Designing a minibinder against an archaeal gelsolin-like protein

A phenylalanine projects from a helix at the centre of this site, surrounded by valines and alanines and bordered by positively charged side chains. The target is a gelsolin-like domain-containing protein from a Thorarchaeota archaeon, and the binder is a 94-residue minibinder.

Target sequence: MGGEYYTDNITIHRRAITFKGRMTMVHGYEMLDDGSSREVNIGPEALESDKVYCVIDKDGKNVFLWHGKEAGVRRKFVGARNAASIRAEQGMDFRVRPVDQGHEPQSFLKAIAADTT

Starting binder: MSSIGEFLVEFLRKILQQLEDAVKAKSPEELKEALDDIDFVHRQQPYLEEIVAAYDDDDDPGVIDELYELYRRFTELKNEARRRLRELERRERQ

The predicted pose of the binder on its target:
Amino acid sequence: MGGEYYTDNITIHRRAITFKGRMTMVHGYEMLDDGSSREVNIGPEALESDKVYCVIDKDGKNVFLWHGKEAGVRRKFVGARNAASIRAEQGMDFRVRPVDQGHEPQSFLKAIAADTT
Amino acid sequence: MSSIGEFLVEFLRKILQQLEDAVKAKSPEELKEALDDIDFVHRQQPYLEEIVAAYDDDDDPGVIDELYELYRRFTELKNEARRRLRELERRERQ
């Protein structure tokens, strides 16, 4: 993997796998108006006010459904359906937990911290 | 900690409030957008019924009744939004 770095955390591509693995969190999904979703890096900078995300917390058995303050109805619905589907796939002991921007519980913050330690 | 049915009912109450606010819009364009959103919400009803029927572990018969009542309110809101849109478009023709 060459040496490319980050001039700020990406320099091109540097210490790559560990750094990139941390930066590439697979446990989050952004909800799109057309009903689809896409995987995104979830961390504090990924939480935008007009968006809706699902975050799977396997350790706590949660599917967090985060709503930005400015998120529209369609994104919120896509999120609710996807959260329910994810819960069904993960196990019925998982719970869907709504999280509103500005009122995030510590368990959600911990789930998005990208903690590999 | 709520069941999936309780989560969906609370979610729908919040959506209803958001759409009730949107129907107060002052422009035909914003009101048409609200109507499109209400139509979208109606298209989701069968999926939500399936989720409640399949995955709600609680034996709470009130969840499905609350779902139906909320969808009745979405229908009423759609009718109100249509009336208001006609009024706004009539004013633009003056």

Two binder helices close around that phenylalanine, the target's Phe77. The first meets it with Phe11, Leu12 and Ile15, and the second with Phe40, Val41, Gln44 and Leu48. Each round mutates the best design so far, called the incumbent. All structures and outcomes here are computed rather than measured, so real binding may differ.

1. With aspartate in place of Met1, the binder is predicted to bind better. The methionine, in the loop that begins the chain, only grazes the target's Arg95, whereas aspartate rests against it and forms a salt bridge. Pairing opposite charges probably accounts for the gain, and this design becomes the incumbent.

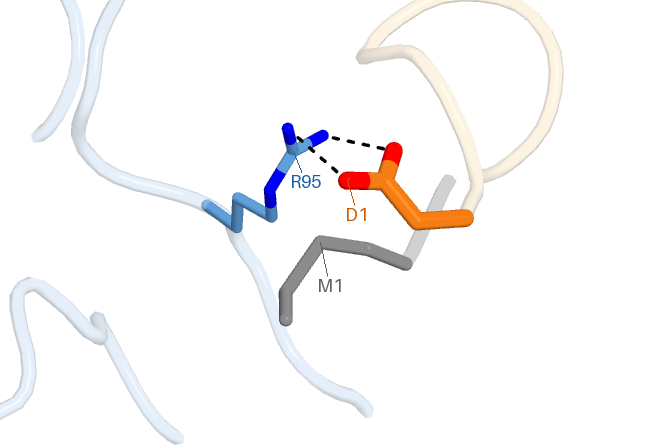
Aspartate in place of Met1 beside the target's Arg95, with the old side chain gray, the new one orange and the target blue. Each close-up shows one of several predicted models, with close polar atoms joined by dashes; the text goes by what most predictions agree on, which may be fewer bonds.

2. Isoleucine in place of Val41, on the second helix, makes predicted binding worse. Either residue touches the target's Phe77, but the binder's Ile15 now loses that ring and Ile4 loses the target's Ala84. The extra carbon may crowd an already filled space. Valine stays.

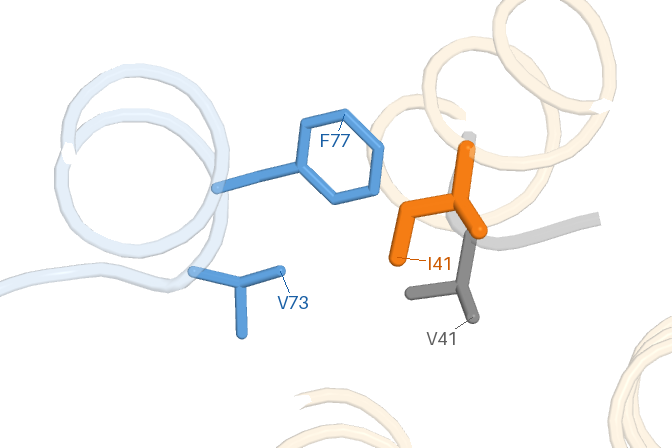
Isoleucine in place of Val41, with the target's Val73 and Phe77.

3. Tyrosine in place of Phe11, together with proline in place of Leu48, is predicted to bind far worse. Tyr11 exchanges the target's Phe77 for Leu65, and Pro48 gives up leucine's light touch on Phe77. The binder's Phe40 also leaves that ring. Proline lacks the backbone hydrogen that a helix uses for bonding and may distort the second helix, though this round cannot divide the blame.

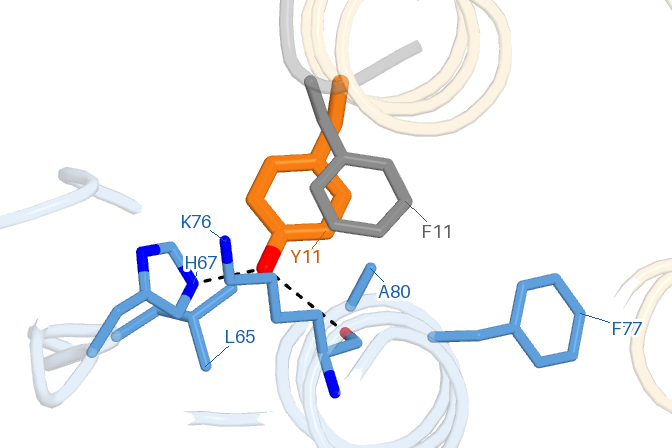
Tyrosine in place of Phe11, among the target's Leu65, His67, Lys76, Phe77 and Ala80.

4. Glutamate in place of Leu12, on the first helix, gives a design predicted to bind worse. The side chain still lies against the target's Phe77, so the likely cause is chemical: a carboxylate pressed against a nonpolar ring sheds water without gaining a charged partner.

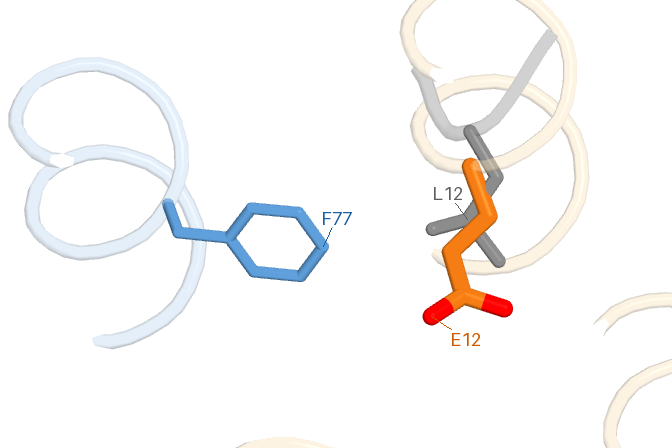
Glutamate in place of Leu12, next to the target's Phe77.

5. Tyrosine in place of Phe11, now alone, is predicted to bind worse. Its hydroxyl forms a hydrogen bond with the target's His67, but its ring leaves Phe77. Farther along the helix, Ile15 loses the target's Val73, and Gln18 loses its bond to the backbone of the target's Ala71. Accommodating the hydroxyl seems to cost more than the new bond returns.

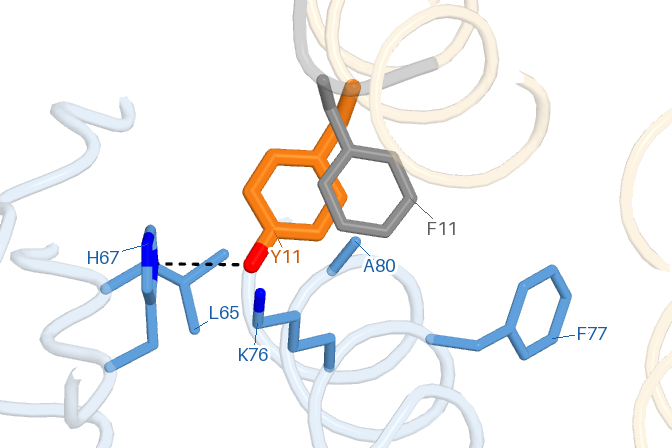
Tyrosine in place of Phe11, with target residues including His67 and Phe77.

6. Predicted binding is far worse with phenylalanine in place of Leu12. The new ring keeps contact with the target's Phe77, while the binder's Ile15 loses it and Gln18 no longer bonds to the target's Ala71. In these surroundings, the added bulk may shift how the first helix sits.

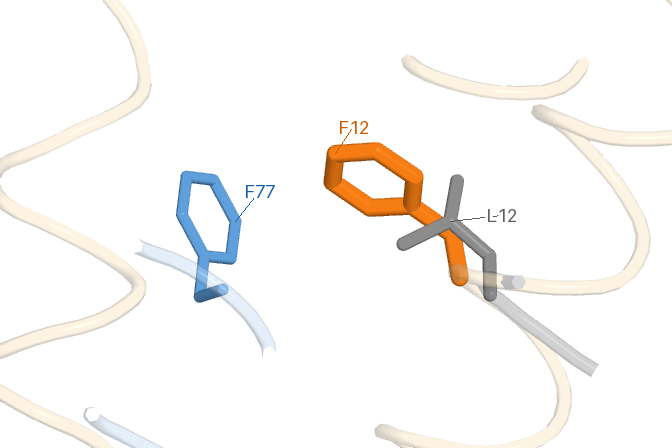
Phenylalanine in place of Leu12, beside the target's Phe77.

7. Methionine in place of Ile15 and tyrosine in place of Asp37 yield a binder predicted to bind far worse. In the incumbent, Ile15 nestles among the target's Val73, Lys76 and Phe77, while Asp37 touches Val73 and forms a salt bridge with Arg74. The mutant cannot be placed reliably on the target, so its contacts are unknown. Tyrosine cannot supply the negative charge, but either mutation could be responsible.

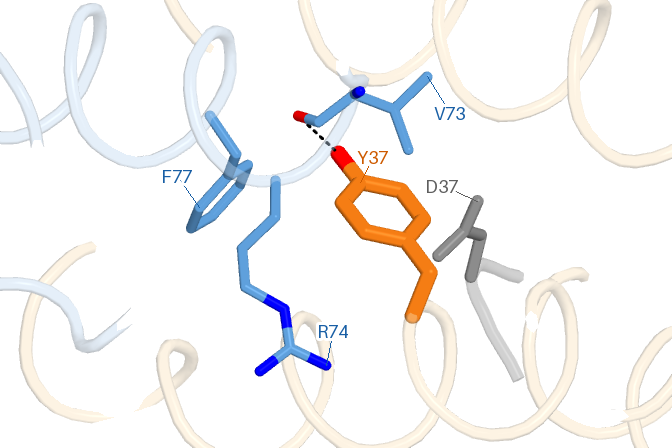
Tyrosine in place of Asp37, with the target's Val73, Arg74 and Phe77.

8. This round combines tyrosine in place of Phe11 with serine in place of Asp36, and predicted binding is worse. Ser36 makes hydrogen bonds to the target's Arg74, which aspartate hardly reaches. Yet Tyr11 again leaves the target's Phe77, and the first helix suffers the same losses at Ile15 and Gln18 as in round 5. The serine apparently does not make up for the tyrosine.

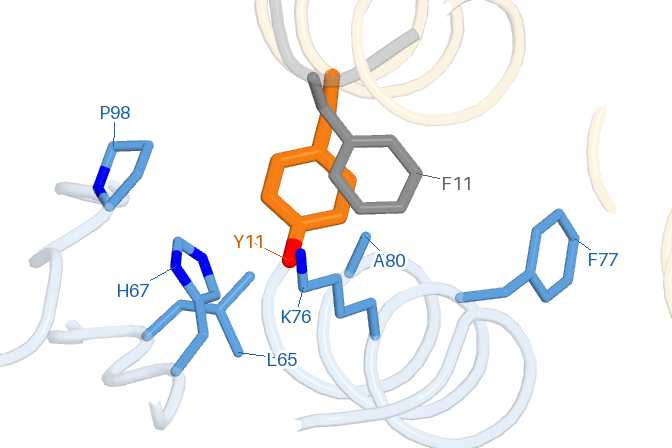
Tyrosine in place of Phe11, with target residues including His67, Phe77 and Pro98.

9. With serine in place of Gln44, on the second helix, the design is predicted to bind far worse. Glutamine lies along the target's Phe77 and forms a hydrogen bond with Arg81. The shorter serine keeps the ring contact but not the bond. That is the only evident loss, and it may not explain so large a drop.

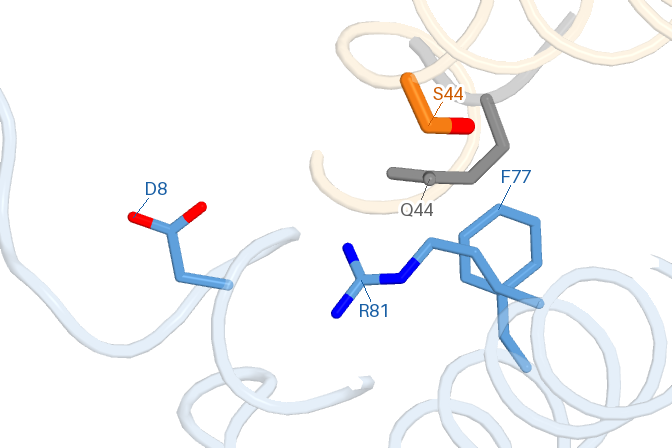
Serine in place of Gln44, with the target's Asp8, Phe77 and Arg81.

10. Leucine in place of Gln44 is also predicted to bind far worse. No trustworthy arrangement of the complex emerges, so any explanation is tentative. A branched, nonpolar side chain may be a poor neighbour for the target's charged Arg81.

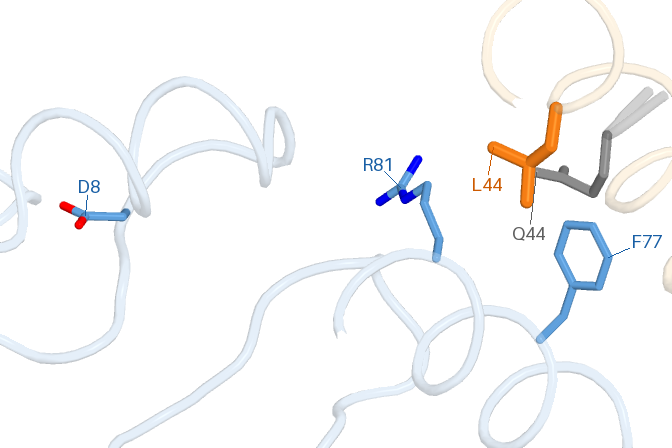
Leucine in place of Gln44, with the target's Asp8, Phe77 and Arg81.

11. Phenylalanine in place of Leu12, paired with tyrosine in place of Phe40, leaves predicted binding about the same. Both positions still touch the target's Phe77, and Tyr40 keeps the contact with its Arg74. Since Phe12 alone is very costly, Tyr40 appears to compensate, although the contacts do not show how. Notice that Gln44 loses its bond to the target's Arg81 with no net penalty. The incumbent stands.

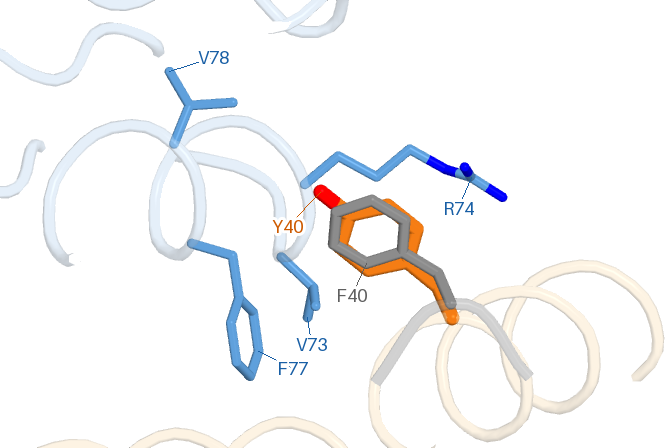
Tyrosine in place of Phe40, with the target's Val73, Arg74, Phe77 and Val78.

12. A design with tyrosine in place of Asp36 and glutamine in place of Asp37 is predicted to bind far worse. Tyr36 leans on the target's Arg74, and Gln37 still touches Val73, but the salt bridge to Arg74 is gone. The first helix also loses contacts at Ile15 and Gln18. Together with round 7, this suggests that the charge of Asp37 matters, though neither round isolates it.

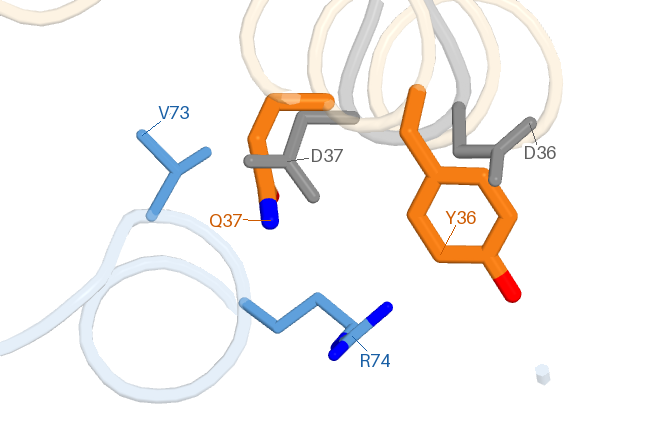
Tyrosine in place of Asp36 and glutamine in place of Asp37, with the target's Val73 and Arg74.

13. Tyrosines in place of both Phe40 and Gln44 make little difference to predicted binding. Tyr40 lies against the target's Arg74 and Phe77 as before, and Tyr44 reproduces glutamine's contact with Phe77 and hydrogen bond to Arg81. Quite different side chains can seemingly do the same job. Neither mutation is kept.

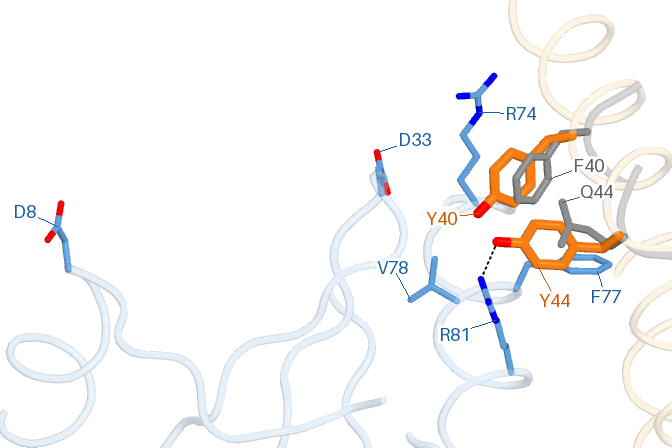
Tyrosines in place of Phe40 and Gln44, with target residues including Arg74, Phe77 and Arg81.

14. Threonine in place of Ile51 is predicted to bind about as well as the incumbent. Isoleucine, late in the second helix, touches the target's Ala84, whereas threonine finds no lasting partner. That contact probably contributes little, and the incumbent is retained.

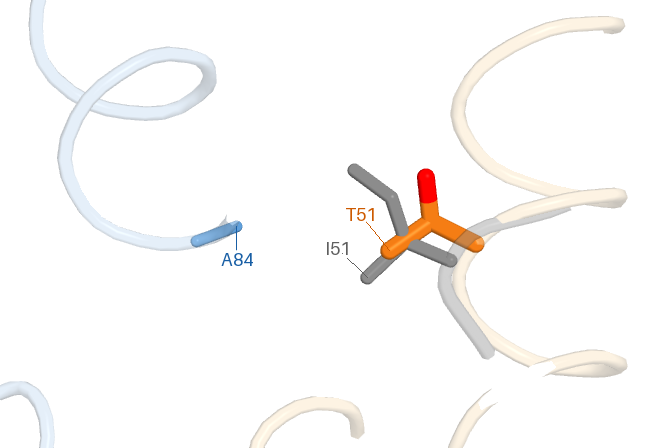
Threonine in place of Ile51, with the target's Ala84.

15. Leucine in place of Gln18 worsens predicted binding. Glutamine touches the target's Val73 and makes hydrogen bonds to Lys76 and the backbone of Ala71. Leucine's side chain can form neither bond and merely brushes Lys76. Contacts also shift at the binder's Ile4, Phe11 and Ile15, suggesting that the amide helps position the whole first helix.

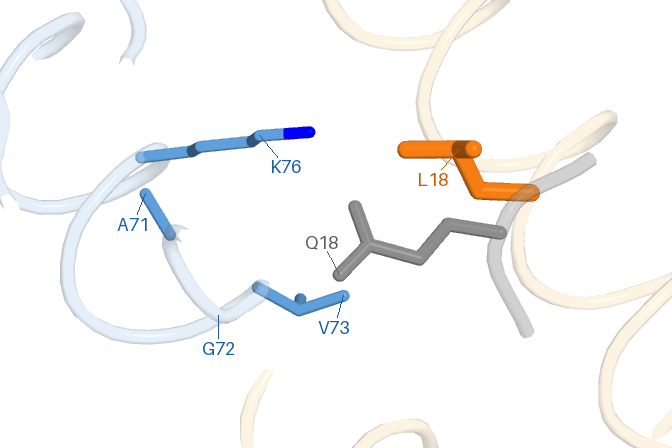
Leucine in place of Gln18, with the target's Ala71, Gly72, Val73 and Lys76.

16. With serine in place of Phe11 and glycine in place of Gln44, the binder is predicted to bind better. Ser11 gives up the target's His67, Lys76 and Phe77 and only skims Ala80, while Gly44 scarcely meets Phe77 and has no bond to Arg81. The gains lie elsewhere: the binder's Phe7 reaches the target's Ala83, and Leu8 settles on Ala80 and Ala84. Removing bulk may let the helices seat more closely, but neither mutation can be credited alone. Both join Asp1 in the new incumbent.

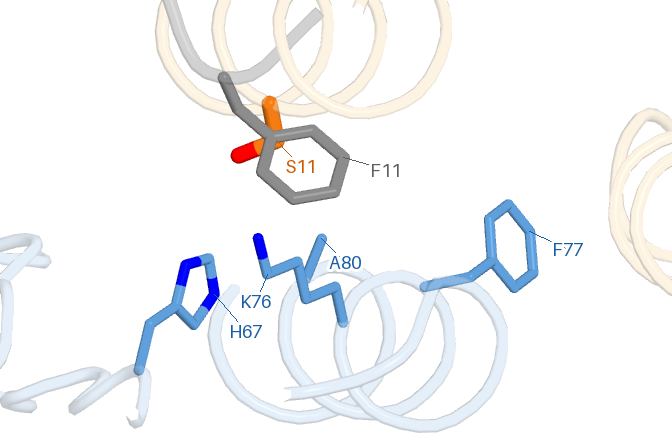
Serine in place of Phe11, with the target's His67, Lys76, Phe77 and Ala80.

17. Leucine in place of Phe40, with asparagine in place of Gly44, is predicted to bind worse than this new incumbent. There, Phe40 spreads across the target's Asp34, Gly35, Arg74, Phe77 and Val78, of which leucine keeps only Arg74 and Phe77. Asn44 rests on Phe77 and restores the bond to Arg81, but the binder's Leu8 loses the target's Ala80. The lost packing plausibly outweighs the added hydrogen bonding.

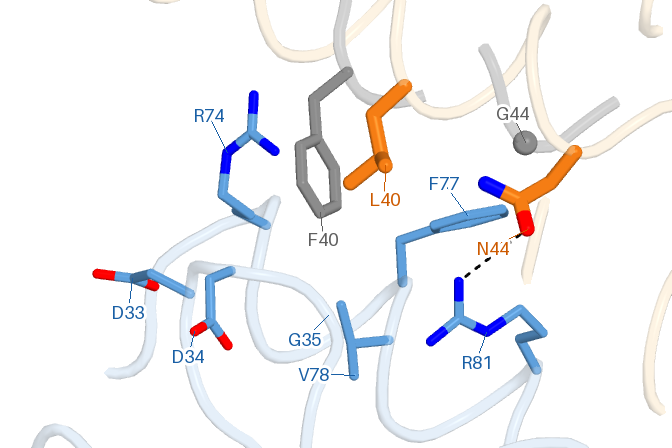
Leucine in place of Phe40 and asparagine in place of Gly44, with target residues including Asp34, Arg74, Phe77 and Arg81.

The best design is the incumbent from round 16, which carries Asp1, Ser11 and Gly44. It is predicted to bind far better than the starting binder, and its interface is modelled with confidence.

Final binder: DSSIGEFLVESLRKILQQLEDAVKAKSPEELKEALDDIDFVHRGQPYLEEIVAAYDDDDDPGVIDELYELYRRFTELKNEARRRLRELERRERQ

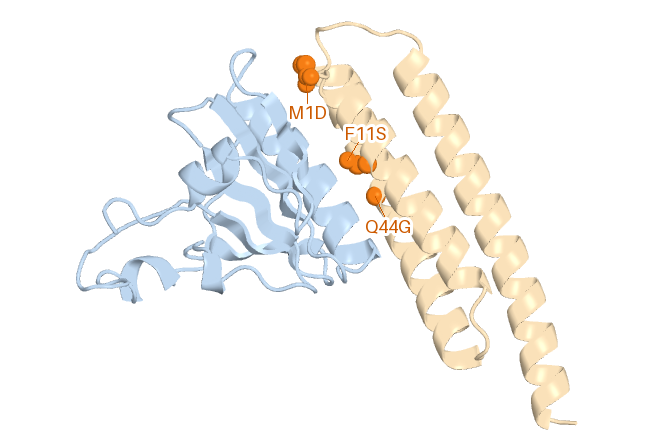
The final complex, with the target pale blue, the binder pale orange and the side chains that differ from the start as orange spheres.

Against this target, the predictions favor a nonpolar collar around Phe77, built from the binder's Leu12, Ile15, Phe40, Val41 and Leu48, probably with an aromatic ring at position 40. The binder's Phe7 and Leu8 extend that surface over the target's alanines. Polar partners belong at the rim: an amide at binder position 18 for the target's Ala71 and Lys76, an acid at position 1 near Arg95, and probably another at position 37 for Arg74.

At binder positions 11 and 44, the predictions favor serine and glycine as a pair, while serine or leucine alone at 44 fares badly. They disfavor tyrosine at 11, isoleucine at 41, leucine at 18, glutamate or an uncompensated phenylalanine at 12, and probably proline within the second helix. An added hydrogen bond is not expected to help if the packing around it suffers.